Target, a bacterial PHP domain-containing protein: MGLKLDLHTHCYEATLSTDVDAIKKIVNAVKARNLDGVAITEHIDKDYGYRVKEIVEEHFDNAILIIPGQEMNTDLLHVQVVELYISDNTIFRFVAHPYHVTDFSRYVAAHADELHGVEIENFQHRWEMNQIDKHRIQAIAVEHGLMLLTNSDAHSLDDIGRYYNEVDLEELYMRIAQKRCQDTSNER

Starting design, a 66-residue minibinder: QYSRKEALEIIIAILIEALLIAEEMMKILKKNGNGKGNKEILRELFKMYDGLQFLIRRLRRELEQQ

Folding the sequences together gives this model.
């Protein structure tokens, strides 16, 4: 079946450390939630996710899957996009916590070929997310082939995995590939 | 003088600049290591960053309902 993955976490904010001992705490938190892995998606850079992945490989026998990523602000429309660096040439992009449905709609209309998912549930901001028109978000997602995601947006180790997805990694690759094939056809 | 719409646009722009500067400062402090003072400043900057994001979202919602 699929992997149990939390695809939106701020583990550096939780630990404020790059040390092996701090990263052990991340590994333990992921295992305590019976997750298969986590994406590390900091605001400030992508480096922490790669550091965590390196340490998990070198010191923890790849006990959990680490997907490096970053949560990025967009061109001042207050839409945030998470990039997941699945491999060197493969980036899965999803819109995080779309609080402003109109801004989400505008952003998707302009960038649909670069987007593969949208966060429909976010534990950290669940009160705000419970007040939006999720039917409209879902309709836009169906129209543009966006995967619906549920993530923690954890800023503490205790919150890792409070929401998660059951994900087939092949589906992530397929959604990326489908957008690239469509884009190539349209350019011709 | 500024209309309500103009004031909202101006304050949002200022807050976005503050957010971007806070990001740069957090990168600088992370690069300069794990000193005790740096961690305390980083913790406060992360709190401020979260607050700025919330305020910007709230004010954007207010502007959109104009």
């Amino acid at each position: 079946m699929g992997l149990k993955l939390d695809l939106h976490t701020h583990c550096y904010e939780a630990t404020l450390s790059t040390d092996v001992d701090a990263i052990k705490k991340i590994v333990n938190a992921v295992k305590a939630r019976n997750l298969d892995g986590v994406a590390i998606t900091e605001h400030i850079d992508k480096d922490y996710g790669y550091r965590v992945k390196e340490i998990v490989e070198e010191h923890f026998d790849n006990a959990i899957l680490i997907i490096p990523g970053q949560e990025m602000n967009t061109d001042l429309l207050h839409v945030q996009v998470v990039e997941l660096y699945i491999s060197d040439n493969t980036i899965f992009r999803f819109v995080a916590h779309p609080y402003h449905v109109t801004d989400f709609s505008r952003y998707v209309a302009a960038h649909a070929d670069e987007l593969h998912g949208v966060e429909i549930e976010n534990f950290q901001h669940r009160w705000e997310m419970n007040q939006i028109d999720k039917h409209r978000i879902q309709a836009i997602a169906v129209e543009h082939g966006l995967m619906l995601l549920t993530n923690s947006d954890a800023h503490s180790l205790d919150d890792i995995g409070r929401y998660y997805n059951e994900v087939d990694l092949e589906e992530l690759y397929m959604r990326i590939a489908q957008k690239r094939c469509q884009d190539t056809s349209n350019e011709r | 003088q500024y209309s309500r719409k103009e004031a909202l646009e101006i304050i949002i722009a200022i807050l976005i600049e503050a957010l971007l500067i806070a990001e740069e400062m957090m990168k600088i402090l992370k690069k300069n290591g794990n000193g005790k003072g740096n961690k305390e400043i980083l913790r406060e900057l992360f709190k401020m960053y979260d607050g700025l994001q919330f305020l910007i979202r709230r004010l954007r919602r207010e502007l959109e309902q104009q």

The binder's two helices lie across a site made largely of loops. The target offers nonpolar surface at Tyr12, Leu16 and Ile44, acids at Glu13 and Asp45, and polar side chains at His43, Asn73 and His78. Every complex described here is a computed model, and every outcome is a prediction rather than a measurement.

## Round 1: R60H

Arg60, on binder helix 2, rests against target His78 and forms a salt bridge with Asp103. Should we worry that R60H might wreck binding?

No, predicted binding stays about the same. His60 loses the bridge but still touches target His78 and now hydrogen-bonds to it, perhaps an even trade. The starting design remains the running best.

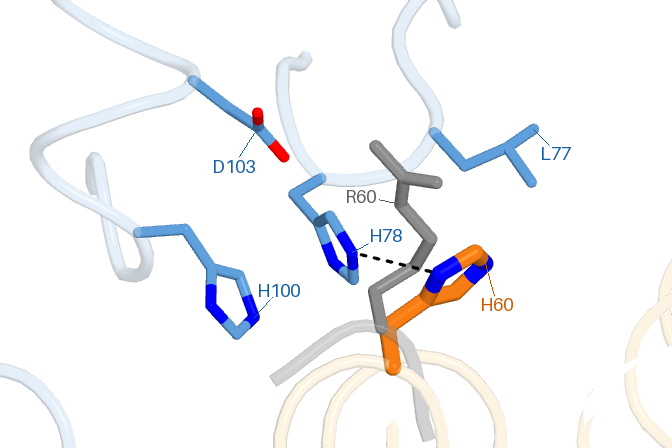
R60H near target Leu77, His78, His100 and Asp103, with the old side chain gray, the new one orange and target residues blue. Throughout, dashed lines are the polar contacts of just the one model drawn; the text counts only contacts that most of the models share.

## Round 2: I16S and R60E

Ile16, on binder helix 1, grazes target His78, while binder Arg60 meets His78 and Asp103. Should I16S and R60E go into affinity maturation?

No, they are predicted to undermine binding severely, and no reliable pose emerges. Serine may weaken hydrophobic packing, and glutamate may repel target Asp103, but their effects cannot be separated.

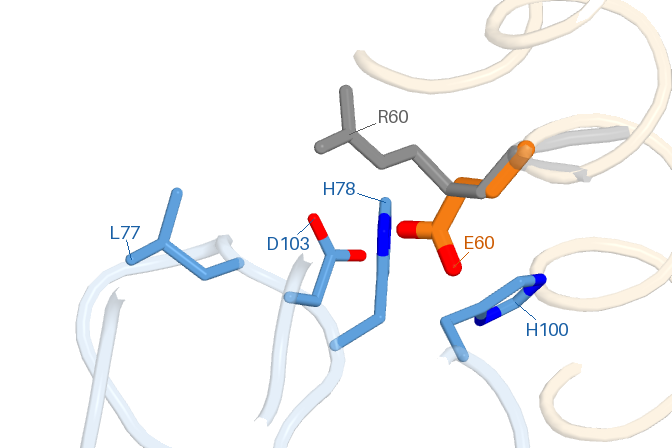
R60E laid onto the earlier pose, near target His78 and Asp103.

## Round 3: D50H

Asp50, on binder helix 2, sits close to another acid, target Glu13. Does D50H enhance binding?

Yes, it is predicted to, and this becomes the running best. His50 hydrogen-bonds to target Glu13 and His155 and leans on the latter, while binder Phe46 gains contact with target Ile44. Exchanging charge repulsion for hydrogen bonds probably explains the gain.

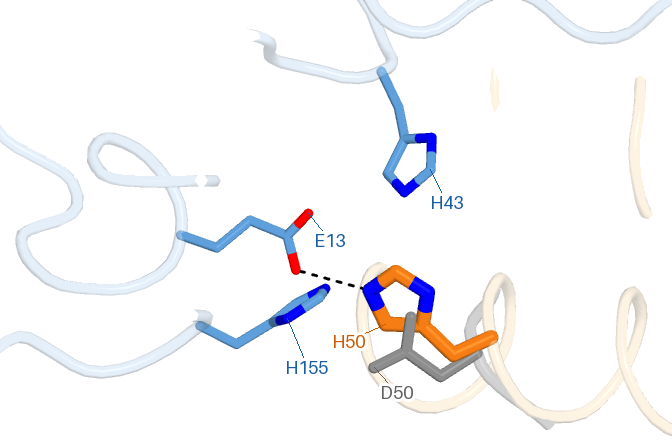
D50H with target Glu13, His43 and His155.

## Round 4: F46Y

Phe46, on binder helix 2, nestles among target Tyr12, Glu13, Leu16 and Ile44. Is binding enhanced by F46Y?

Yes, modelled binding improves, and the replacement is kept. Tyr46 retains only target Glu13 and Leu16, while binder His50 now also presses against Glu13. The added hydroxyl may suit this partly polar patch, though the contacts do not clearly explain the gain.

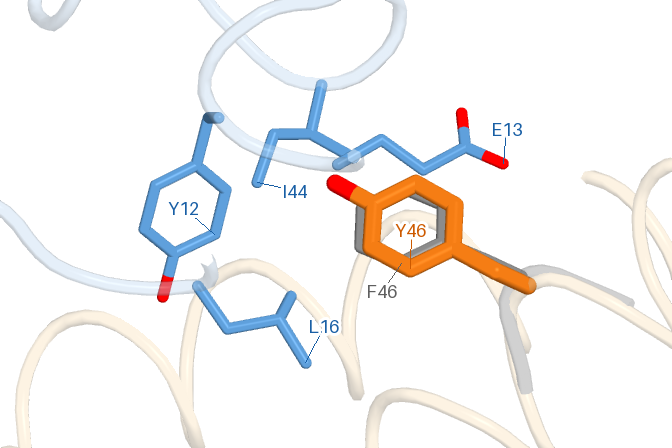
F46Y with target Tyr12, Glu13, Leu16 and Ile44.

## Round 5: K27E and Q53N

Lys27, on binder helix 1, lies against target Ile44, and Gln53, on helix 2, now hydrogen-bonds to target Asn73. Do K27E and Q53N sacrifice binding strength?

Yes, a great deal of predicted strength is lost, and the binder cannot be placed with confidence. Glutamate may be unwelcome near target Asp45, or asparagine too short to reach Asn73; either replacement could be responsible.

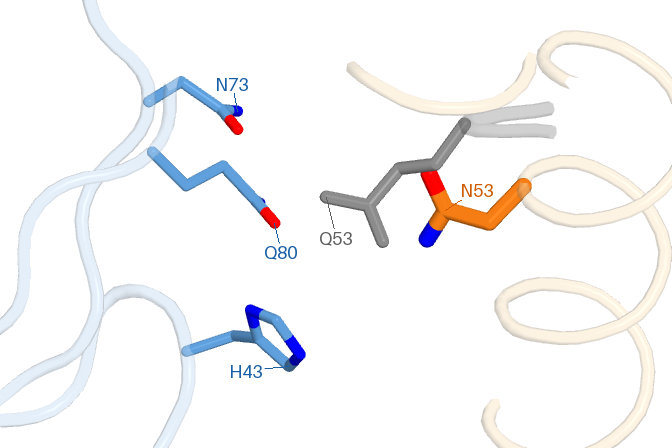
Q53N with target His43, Asn73 and Gln80.

## Round 6: Y46H

Binder Tyr46 covers target Glu13 and Leu16. Is there reason to fear that Y46H will wreck binding?

Yes, binding is predicted to worsen sharply, leaving no trustworthy pose. Histidine's smaller, more polar ring is plausibly a poor partner for target Leu16.

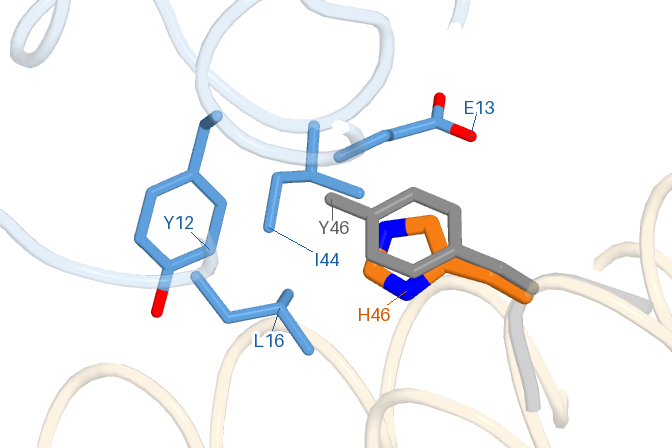
Y46H with target Tyr12, Glu13, Leu16 and Ile44.

## Round 7: H50R

Binder His50 hydrogen-bonds to target Glu13 and fits against both it and His155. Does H50R belong in affinity maturation?

No, it is expected to weaken binding. Arg50 forms a salt bridge with target Glu13 and still touches His155, so the contacts alone do not explain the loss. Compact histidine may fit better than long, flexible arginine, despite the attractive charge.

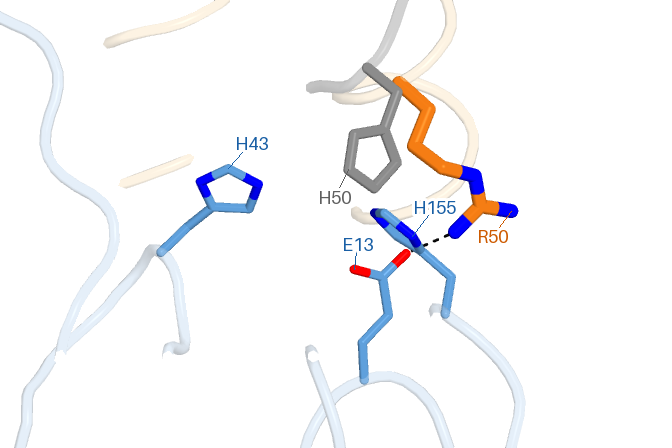
H50R with target Glu13, His43 and His155.

## Round 8: L42W

Leu42, on binder helix 2, sits against target Leu16. Does L42W enhance binding?

No, it greatly reduces predicted binding, and the model gives no dependable pose. Tryptophan is probably too bulky for the space that leucine fills.

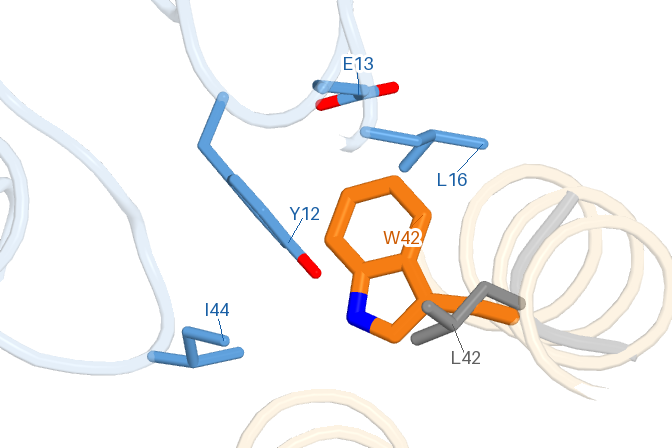
L42W laid onto the earlier pose, near target Tyr12, Glu13, Leu16 and Ile44.

## Round 9: R61M

Arg61, late in binder helix 2, only brushes target Tyr99 and His100. Is binding enhanced by R61M?

No, computed binding is diminished. Binder Met61 and Arg57 gain contact with target His78, and Arg60 with target Leu77. However, binder Arg57 loses its salt bridge to Glu128, Arg60 its hydrogen bond to His78, and Lys30 its contact with Ile44. Such scattered changes suggest that the binder shifts unfavorably.

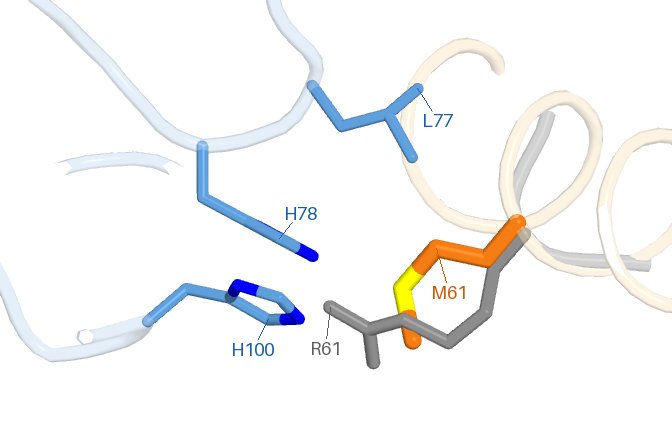
R61M with the old binder laid onto the new pose, near target Leu77, His78 and His100.

## Round 10: K30R and N34P

Lys30, on binder helix 1, lies along target Tyr12 and Ile44 and forms a salt bridge with Asp45. Asn34, in the binder's loop, has no steady partner. Do K30R and N34P sacrifice binding strength?

Yes, predicted strength falls. Arg30 keeps the lysine's contacts, Pro34 skims target Leu16, and binder Leu42 and Arg60 pick up target Tyr12 and Asp103, respectively. Binder Tyr49, though, loses its hydrogen bond to target Asn73. Proline may distort the loop, but neither replacement is tested alone.

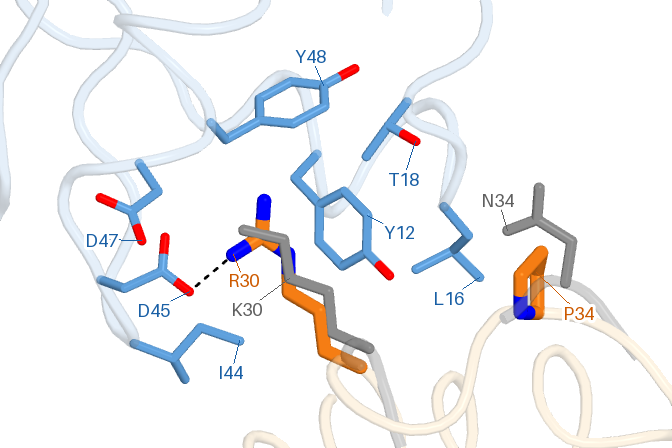
K30R and N34P with target Tyr12, Leu16, Ile44 and Asp45.

## Round 11: K39Y

Lys39, early in binder helix 2, rests on target Leu16. Should we be concerned that K39Y might ruin binding?

Yes, binding is predicted to be far worse. Tyr39 still meets target Leu16, and binder Arg60 gains a salt bridge to target Asp103, so the contacts leave this loss unexplained.

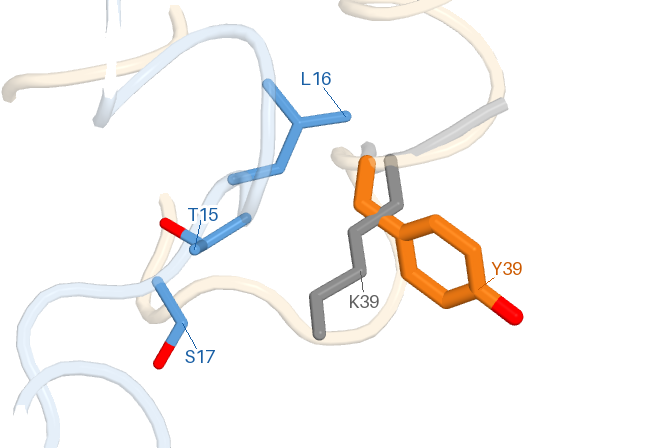
K39Y with target Thr15, Leu16 and Ser17.

## Round 12: E23M and R57K

Glu23, on binder helix 1, hydrogen-bonds to target Asn73. Arg57, on helix 2, touches target Tyr99 and forms a salt bridge with Glu128. Should E23M and R57K go into affinity maturation?

Yes, together they boost predicted binding and join the running best. Met23 lightly touches target His43, Ile44 and Asn73, and Lys57 just reaches Tyr99. Binder Tyr49 gains a hydrogen bond to target His43, while binder His50 loses its packing with His155. Removing a charge near target Ile44 may help, as may the new bond, but credit belongs to the pair.

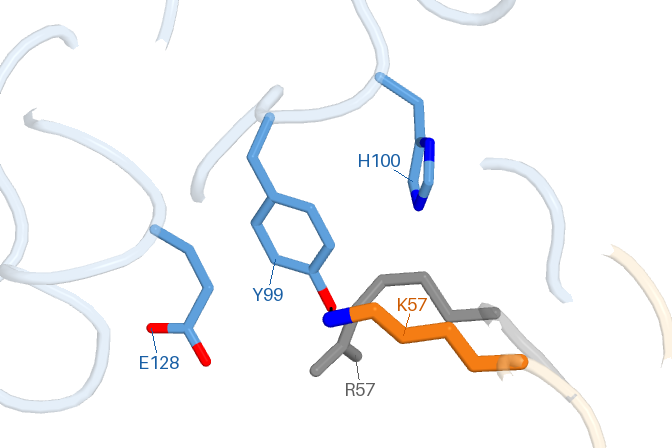
R57K with target Tyr99, His100 and Glu128.

## Round 13: Q53M and R60Y

Binder Gln53 hydrogen-bonds to target Asn73. Binder Arg60 now bonds to the backbone of target Leu76 and lies against Leu76 and His78. Do Q53M and R60Y enhance binding?

No, predicted binding is about the same, so the running best stands. Met53 settles against target Asn73 and Leu77, and Tyr60 reproduces the arginine's contacts. Added packing may offset the lost hydrogen bond.

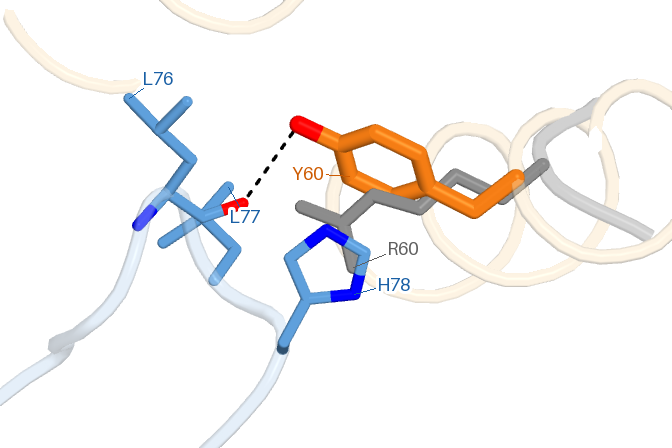
R60Y with target Leu76, Leu77 and His78.

## Round 14: Y46V

Binder Tyr46 still lies over target Glu13 and Leu16. Is binding enhanced by Y46V?

No, it is diminished in the model. Val46 reaches target Glu13 but not Leu16. Binder Met23 and Lys30 gain contact with target Ile44 and Thr18, respectively, while binder Leu19 leaves target Leu77. Valine seems too short to stand in for the ring.

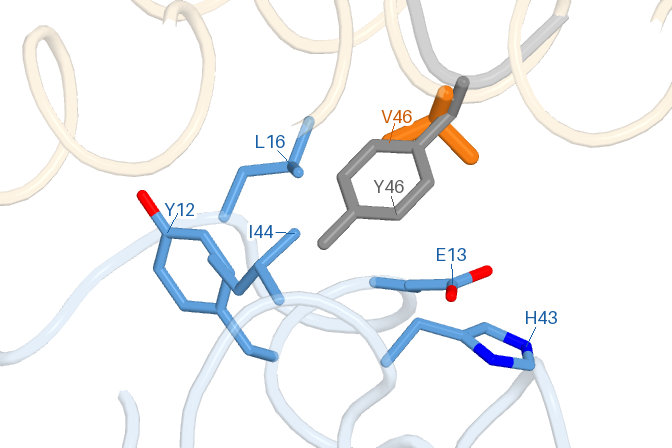
Y46V with target Tyr12, Glu13, Leu16, His43 and Ile44.

## Round 15: R60Y

Binder Arg60 holds the backbone of target Leu76 and touches Leu76 and His78. Does R60Y alone sacrifice binding strength?

No, predicted strength is roughly preserved, though the replacement is not kept. Tyr60 retains only target His78, and binder Leu19 loses target Leu77. A new salt bridge from binder Arg61 to target Asp103 may compensate.

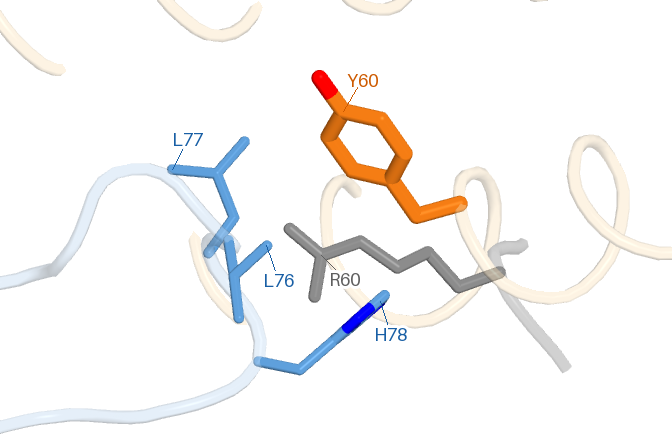
R60Y beside target Leu76, Leu77 and His78.

## Round 16: K27R and R60Y

Binder Lys27 leans on target Ile44, and Arg60 on target Leu76 and His78. Should we worry about combining K27R with R60Y?

No, predicted binding hardly moves, and the running best is unchanged. Arg27 keeps target Ile44 and adds a hydrogen bond to its backbone. Tyr60 meets target Leu77, which binder Leu19 leaves, and binder Lys57 reaches target His78. The gains and losses appear to cancel.

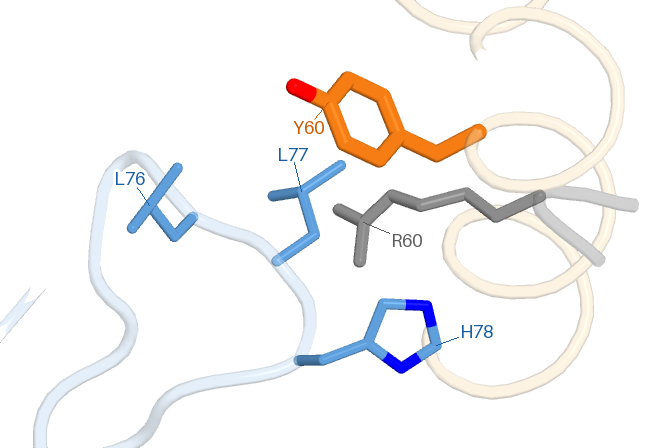
R60Y near target Leu76, Leu77 and His78.

## What the target wants

The overall best carries D50H, F46Y, E23M and R57K. It is predicted to bind far better than the start, through a confidently modelled interface.

Final design: QYSRKEALEIIIAILIEALLIAMEMMKILKKNGNGKGNKEILRELYKMYHGLQFLIKRLRRELEQQ

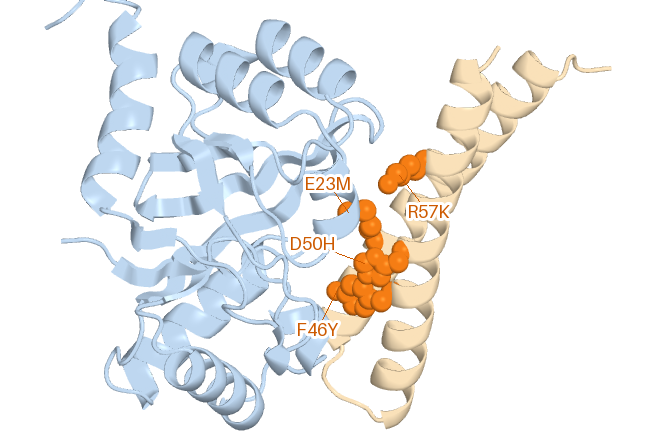
The final complex, with the target pale blue, the binder pale orange and side chains that differ from the start as orange spheres.

The predictions favor a compact hydrogen-bonding side chain facing target Glu13: at binder position 50, histidine beats both aspartate and arginine. At position 46 they favor a large aromatic ring, with tyrosine ahead of phenylalanine. Binder Lys39 and Leu42 complete the cover of target Leu16.

In the final model, binder Met26, Lys27 and Lys30 surround target Ile44, with Lys30 also pairing with Asp45. Binder Tyr49 and Gln53 hydrogen-bond to target Asn73, and Asn34 to target Asp19, while binder Ile16 and Leu19 give target Leu77 nonpolar partners. Binder Met23 and Lys57 are favored as a pair, and position 60 tolerates arginine, histidine or tyrosine.

The predictions disfavor histidine or valine at binder position 46, tryptophan at 42, tyrosine at 39 and methionine at 61. They also argue against the combinations I16S with R60E, K27E with Q53N, and K30R with N34P.